Mutating a minibinder against a restriction enzyme domain

The target is a Type I restriction enzyme R protein N-terminal domain-containing protein from Candidatus Pacearchaeota.

Target sequence: MDKEIAKSEVEKIVKKFQSYPKEKLDSMPEEDIKFQFIEPLLEALGWKREEISKEYRVLKGRADYLIKIGNQNKLVVEAKKTNVRLEEKEGKQAVSYAHHKNIKFSVLTNFKQIRVYHALSNIKNIDKNLLKDDKGYCG

Starting binder sequence: MEPFGFLVEVGIDNPEESRRGLREFEKYLESVEREFERGGPGEEEIERREERLVILVPLYTVFSVYAEIR

Predicted starting complex, target first:
Amino acid sequence: MDKEIAKSEVEKIVKKFQSYPKEKLDSMPEEDIKFQFIEPLLEALGWKREEISKEYRVLKGRADYLIKIGNQNKLVVEAKKTNVRLEEKEGKQAVSYAHHKNIKFSVLTNFKQIRVYHALSNIKNIDKNLLKDDKGYCG
Amino acid sequence: MEPFGFLVEVGIDNPEESRRGLREFEKYLESVEREFERGGPGEEEIERREERLVILVPLYTVFSVYAEIR
Repeated sequence: MDKEIAKSEVEKIVKKFQSYPKEKLDSMPEEDIKFQFIEPLLEALGWKREEISKEYRVLKGRADYLIKIGNQNKLVVEAKKTNVRLEEKEGKQAVSYAHHKNIKFSVLTNFKQIRVYHALSNIKNIDKNLLKDDKGYCG
Repeated sequence: MEPFGFLVEVGIDNPEESRRGLREFEKYLESVEREFERGGPGEEEIERREERLVILVPLYTVFSVYAEIR
């Protein structure tokens, strides 16, 4: 996708977000934030629908989206409600899943904020029991 | 405190922090470009090109919007 077109599409989504009153944003469940803002954002960045996988697991702790290019996993995206403060716990969950899948980058966002992590840096405190259960690790 | 590979943060409500985040990401992109220009092993070089174009440039585009939006 052309960079200027992608930039324009992202601007439209941000303007839509800014048009909502804070009370409305705070009351929206995570699924609405994902549908109204996160998924359009991912598509605006040029990732095709088939490249954006929603992860379904019996066990909790997986990320919300996995970006696959060809047969390779490239990026993990974890989404939260806009009123969820993005803190160390949430960051560790996103990084732990990416690390388990051998994916270099992890994105954590409530759309209002975006945090990017290099998930393959030296993470030494991975609980073996969490790996067996495929759950995120928190230190 | 960000113990695990934190690179950058931007926020719609924090324009100064978003501009700082964008500058930090630009530094990271420059370091990636220097690795690319040195010419690593062929397959690793292809992987770095794909990573730059498919992941890093799109993220930069989002950060640019967050840093400029009012």

All structures here are computer models, and their effects on binding are predicted, not measured.

Q: The starting design is the first reference. Its G5 forms a backbone hydrogen bond with target H118, F6 lies against target R115 and Y117, and E9 bonds to target Q113 and R115. Does G5P/F6L/E9N reduce binding?

A: No, predicted binding holds. P5 keeps the backbone bond and adds target S121 and I126, while L6 takes over phenylalanine's contacts. N9 still touches R115 but gives up the salt bridge and the Q113 bond. Gains and losses may cancel.

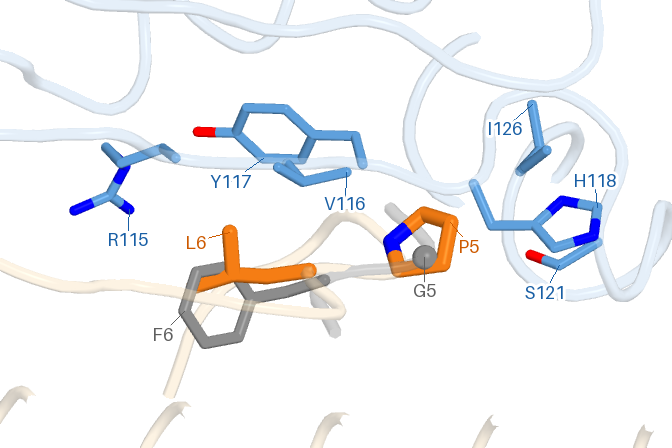
G5P and F6L near target R115, Y117 and H118, with old side chains gray, new ones orange and target residues blue. The close-ups each come from a single predicted structure, whose polar contacts are dashed; a bond that most other predictions lack is treated as absent in the text.

Q: Binder G11 grazes target K112 and Q113. I12 nestles among target V14, F17, Q18 and F111 and bonds to the K112 backbone. Does G11K/I12L improve complementarity?

A: No, predicted binding is essentially unchanged. K11 rests on Q113, and L12 keeps the backbone bond and most of isoleucine's neighbors, suggesting that either hydrophobic shape fits.

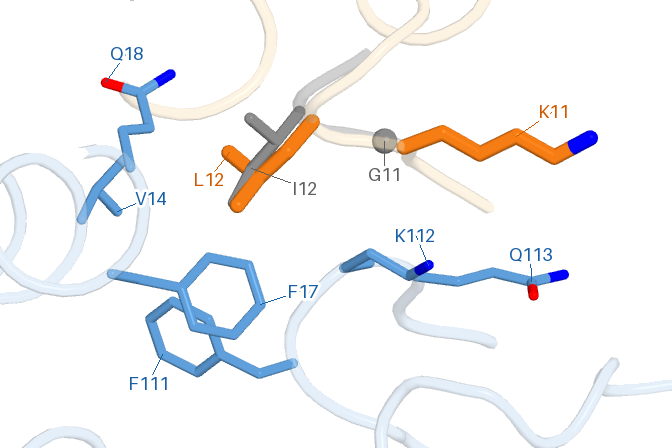
G11K and I12L beside target V14, F17, F111 and Q113.

Q: Binder V10, in the strand, meets target I114 through both its side chain and a backbone hydrogen bond. R52, in the second helix, has no lasting contact. Should V10A/R52S be considered a gain-of-binding variant?

A: Yes, it is predicted to gain binding and becomes the reference. A10 keeps only the backbone bond, while S52 hydrogen-bonds to target K104 and touches F105. Removing a positive charge near that lysine may help, though neither mutation is tested alone.

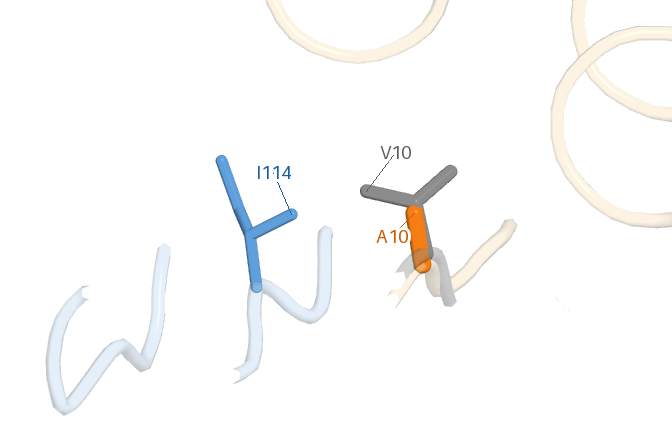
V10A next to target I114.

Q: Binder D13 leans on target K112, and R48 just brushes target K104. Is D13E/R48K beneficial, detrimental or neutral?

A: Neutral, by prediction. E13 stays against K112, and K48 finds no steady partner. Both mutations preserve charge at the edge of the interface, which probably explains the tolerance.

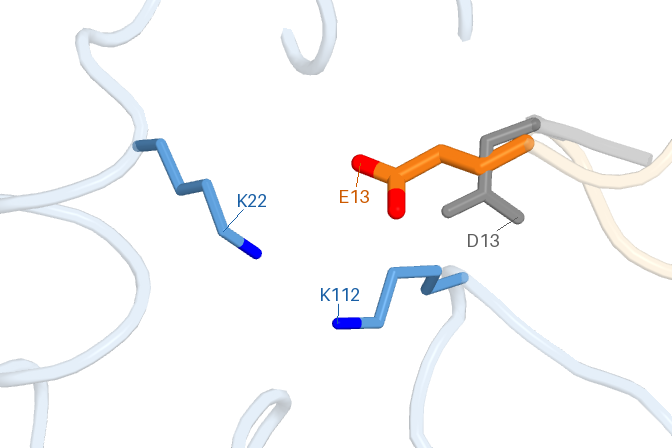
D13E with target K22 and K112.

Q: Binder F4 contacts target G91, K92, V95, Y117 and N125, while I12 occupies the patch around target F17. Does F4W/I12Q reduce the binder's affinity?

A: No, predicted affinity seems steady. W4 retains only V95, so phenylalanine's broad contact appears dispensable. Q12 keeps the backbone bond to target K112, touches V14 and F17, and hydrogen-bonds to the F111 backbone, perhaps compensating for its polarity.

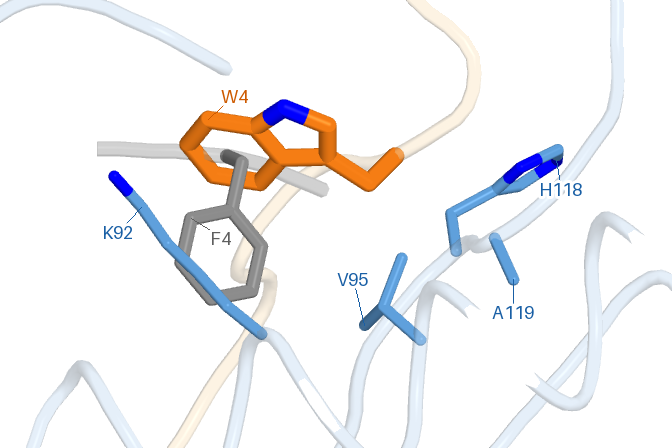
F4W near target K92, V95 and H118, with the old binder laid onto the new pose.

Q: Binder F6 rests on target R115 and Y117, and L59, in the second helix, on target V107 and V116. Would F6L/L59N bind better or worse than the reference?

A: Much worse; predicted binding drops sharply, and the complex cannot be modelled with confidence. Since F6L was tolerated in the first trial, L59N is the likelier cause. A polar amide between valines would have little to hydrogen-bond with.

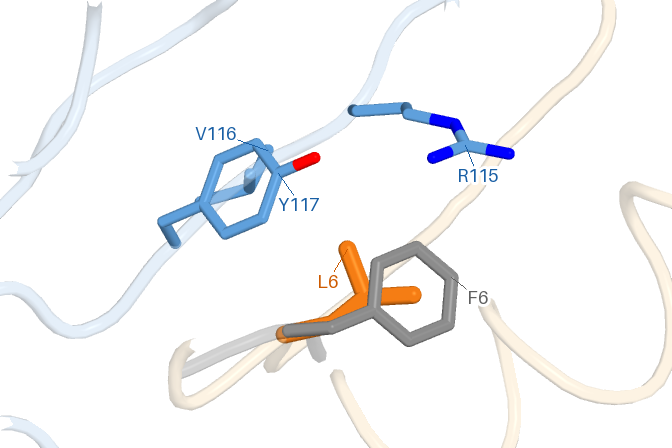
F6L beside target R115, V116 and Y117.

Q: Binder V8 touches target V116 and pairs with its backbone, while A10 pairs with the backbone of target I114. Does V8A/A10D reduce binding?

A: Yes, it greatly reduces predicted binding. A8 only skims target K112 and Q113, D10 has no stable contact, and the backbone bonds from binder G5 and L7 vanish too. Losing a strand-favoring valine and placing a charge near I114 could each undo the strand pairing.

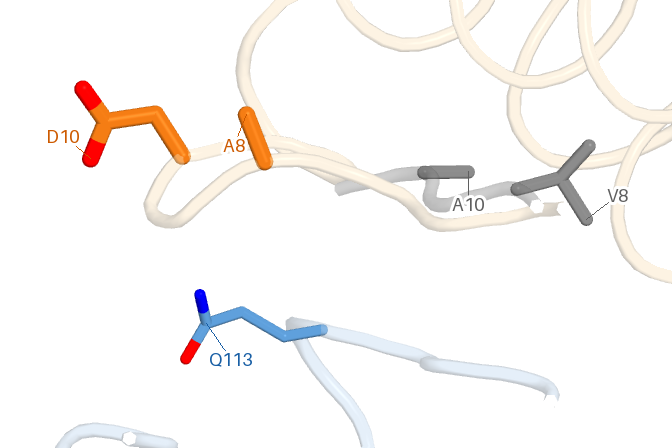
V8A and A10D near target Q113, with the old binder laid onto the new pose.

Q: Binder G5 bonds to the backbone of target H118, and P58 sits against target L45 and W47. Does G5F/P58I improve complementarity?

A: No, predicted binding worsens. F5 keeps the backbone bond, and I58 adds target M1 to proline's contacts. However, binder I55 loses target W47 and L75, so the second helix may seat less well.

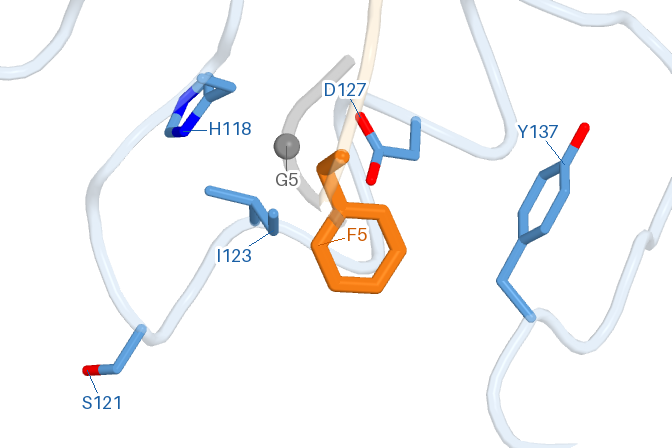
G5F near target H118, S121 and I123.

Q: Binder P3 touches target E88 and N125, F4 spans the surface around target V95, and S52 contacts target K104 and F105. Is P3D/F4P/S52D a gain-of-binding variant?

A: No, the predicted effect is neutral. D3 forms a salt bridge with target R115, D52 forms one with K104, and P4 moves to target I123 and I126. D3 also lies near the negative E88, which may offset the gains.

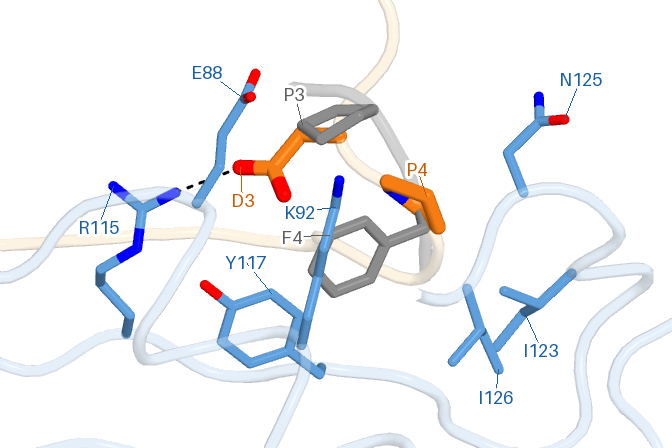
P3D and F4P with target E88, R115, I123 and I126.

Q: Binder L7 contacts target F105, V116, Y117 and H118 and bonds to the V116 backbone. G11 lightly touches target K112 and Q113, and S64 grazes target K7. Which label fits L7A/G11Y/S64A: beneficial, detrimental or neutral?

A: Detrimental, by prediction. A7 keeps only Y117 and loses the backbone bond. Y11 hydrogen-bonds to Q113, and A64 has no steady contact. The loss of leucine's hydrophobic bulk probably outweighs what tyrosine adds.

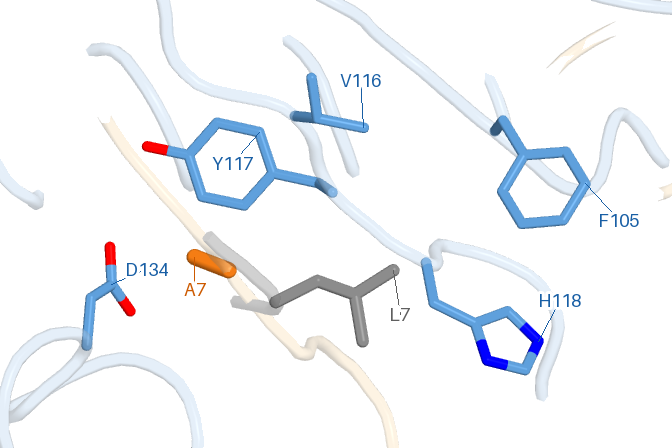
L7A among target F105, V116, Y117 and H118.

Q: Binder P3 meets target E88 and N125, I55 fits among target W47, K74, L75 and F105, and L56 touches F105. Does P3Q/I55Y/L56V reduce affinity?

A: Yes, predicted affinity seems to decrease. Q3 shifts to target L120, and V56 still reaches F105. Y55 touches only target I69 and K74, suggesting that the ring is too large for isoleucine's hydrophobic niche, though the other mutations may contribute.

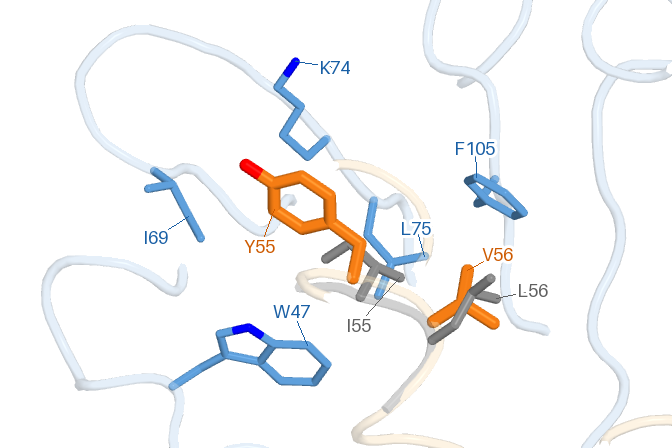
I55Y and L56V near target W47, K74, L75 and F105.

Q: Binder F6 covers target R115 and Y117, and P58 contacts target L45 and W47. Is F6D/P58Y better or worse than the reference?

A: Far worse; predicted binding falls steeply and the binder shifts. D6 moves to target N122 and forms a salt bridge with K124, while Y58 touches target M1, L45 and W47. Binder G5 and L7 lose their backbone bonds, and this disrupted pairing probably costs more than the salt bridge returns.

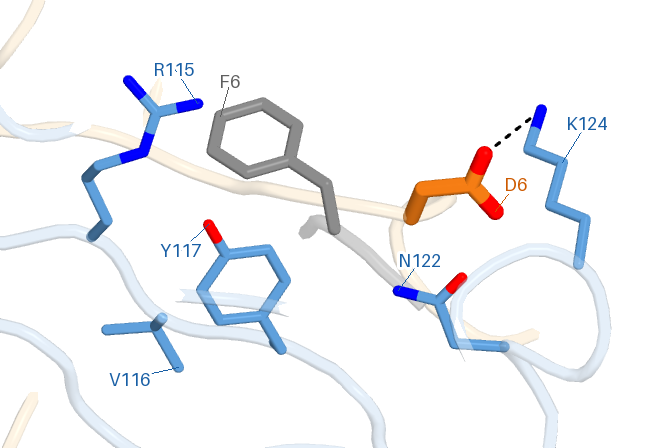
F6D with target R115, Y117, N122 and K124.

Q: Binder P3 lies by target E88 and N125, F6 by target R115 and Y117, and P58 by target L45 and W47. Does P3E/F6L/P58R reduce binding?

A: No, it increases predicted binding, with a shifted pose, and becomes the reference. E3 forms a salt bridge with R115 and a hydrogen bond with Y117, and L6 preserves phenylalanine's contacts. R58 lies along target L45, G46 and W47 and hydrogen-bonds to the L45 backbone. The added polar bonds plausibly help, but the credit cannot be divided.

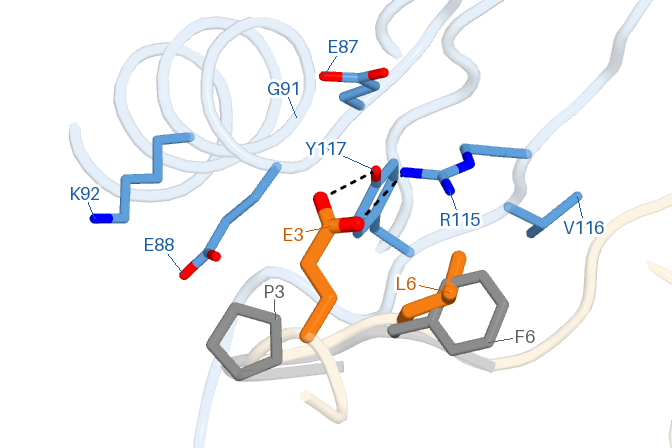
P3E and F6L beside target E88, R115 and Y117.

Q: Binder G5 pairs with the backbone of target H118, and V54 touches target I69. Does G5P/V54I improve complementarity?

A: No, predicted binding worsens. Both contacts survive and P5 adds target V95, but binder E3 loses target E88, R115 and Y117. Proline may pull E3 out of place, a cost it could not have had in the first trial, before E3 was present. V54I could also contribute.

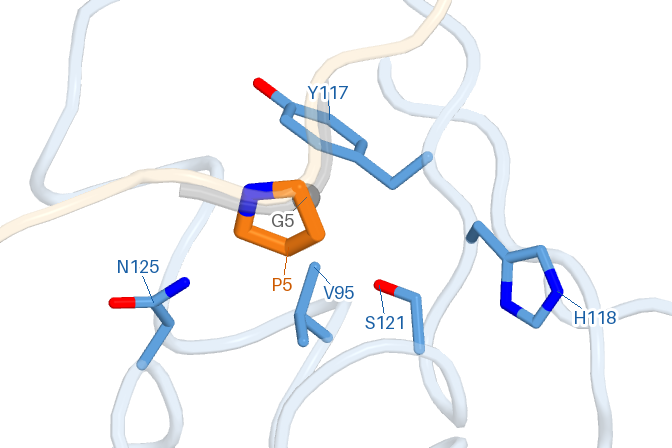
G5P near target V95, Y117 and H118.

Q: Binder E9 forms a salt bridge with target R115, and F63 rests on target I114 and V116. Y66 touches target V14 and I114 and bonds to the F111 backbone. Does E9L/F63Y/Y66D count as a gain-of-binding variant?

A: No, it suffers a large predicted loss, and no reliable pose emerges. The salt bridge was expendable in the first trial, so suspicion falls more on bringing a hydroxyl and a charge onto the hydrophobic surface around I114.

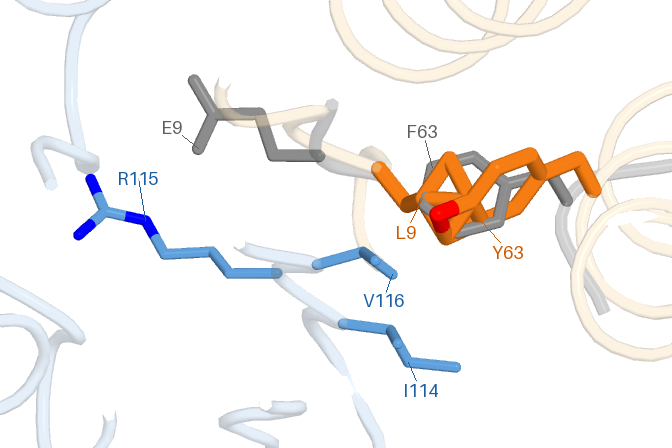
E9L and F63Y with target I114, R115 and V116.

Q: Binder F4 now only brushes target Y117, and I12 contacts target F17, Q18, F111 and K112. Choose one label for F4P/I12L: beneficial, detrimental or neutral.

A: Neutral, according to the prediction. P4 stays marginal, and L12 trades Q18 for target V14 while keeping its backbone bond to K112. Both positions again appear tolerant.

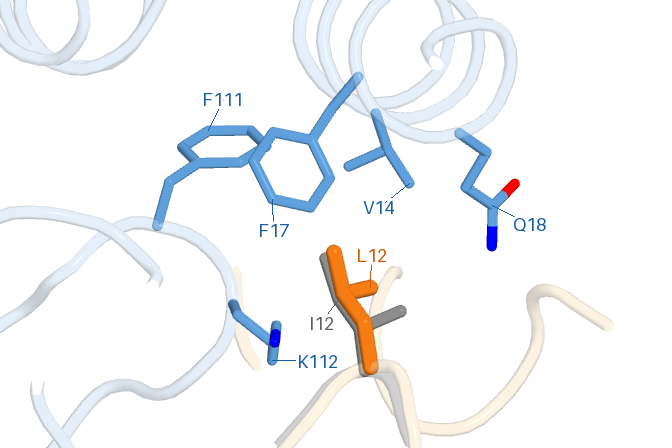
I12L among target V14, F17, Q18 and F111.

Q: Binder I12 sits against target F17, Q18, F111 and K112, while E16, in the first helix, has no regular partner. Does I12L/E16G reduce affinity?

A: No, computed affinity seems steady. L12 keeps those contacts and adds target V14. G16 stays clear of the target, and any weakening of the helix by glycine does not show in the outcome.

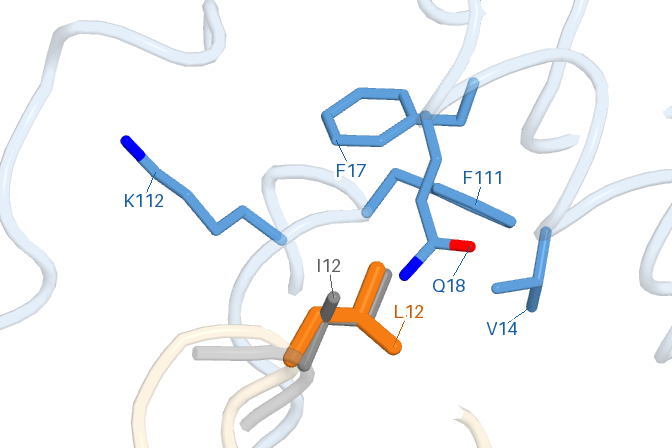
I12L beside target V14, F17, F111 and K112.

Q: Binder F4 grazes target Y117, L7 lies among target F105, V116, Y117 and H118, and E51 touches target I69 and forms a salt bridge with K74. Would F4P/L7S/E51D bind better or worse than the reference?

A: Worse; predicted binding drops. D51 keeps the salt bridge, and P4, tolerated earlier, has no steady contact. S7 retains only Y117 and loses the V116 backbone bond, and binder E3 loses its partners. As with alanine, a small residue at position 7 is the likely problem.

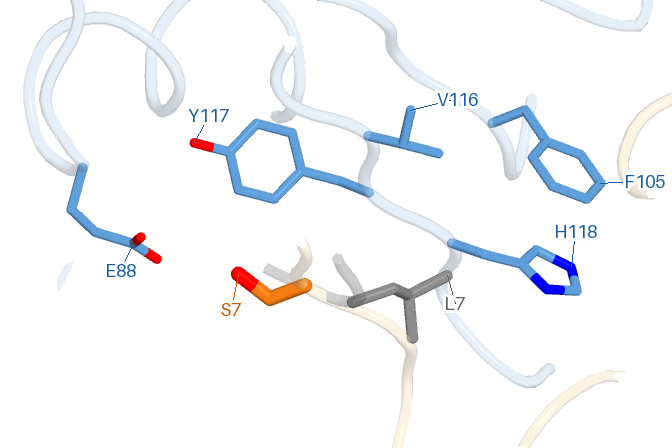
L7S near target F105, V116, Y117 and H118.

Q: Binder E3 bonds to target R115 and Y117, F4 skims Y117, and R58 lies along target L45, G46 and W47, bonding to the L45 backbone. Does E3M/F4A/R58W reduce binding?

A: Yes, it reduces predicted binding severely. M3 and A4 move to target C138 and A119, respectively. W58 touches L45 and W47 without the hydrogen bond, and binder L7 loses target F105, Y117 and H118. The missing polar bonds and the displaced strand probably both matter.

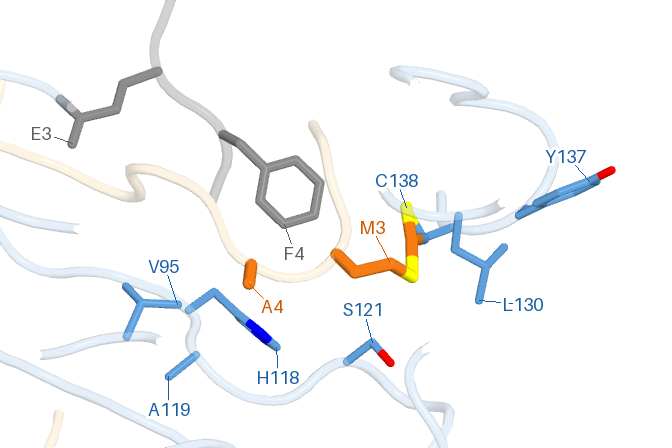
E3M and F4A near target A119 and C138, with the old binder laid onto the new pose.

The best design carries P3E/F6L/V10A/R52S/P58R. It is predicted to bind far better than the start, and its interface is modelled with confidence.

Final binder sequence: MEEFGLLVEAGIDNPEESRRGLREFEKYLESVEREFERGGPGEEEIERREESLVILVRLYTVFSVYAEIR

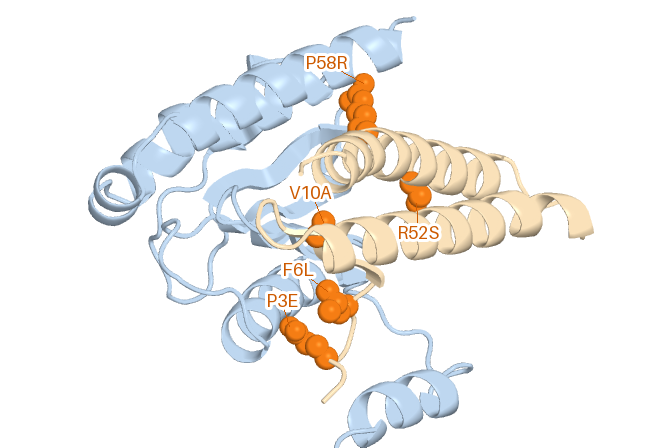
The final complex, with the target pale blue, the binder pale orange and side chains that differ from the start as orange spheres.

The predictions favor a binder whose G5, L7, V8, A10 and I12 form backbone hydrogen bonds along target K112 to H118. They favor leucine or phenylalanine at binder position 6, leucine at 7, valine at 8 and a small, uncharged residue at 10. In the second helix, they favor hydrophobic I55, L59 and F63, along with Y66, covering target L75, F105, V107, I114 and V116.

At the edges, the preferred binder has E3 reaching target R115 and Y117, a small S52 beside target F105, and R58 bonding to the target L45 backbone. Binder positions 4, 12 and 13 tolerate variation. Although every trial combines mutations, the predictions argue against shrinking binder L7, making the hydrophobic contacts at 6, 59, 63 or 66 more polar, charging position 10, and placing bulky rings at 55 or 58.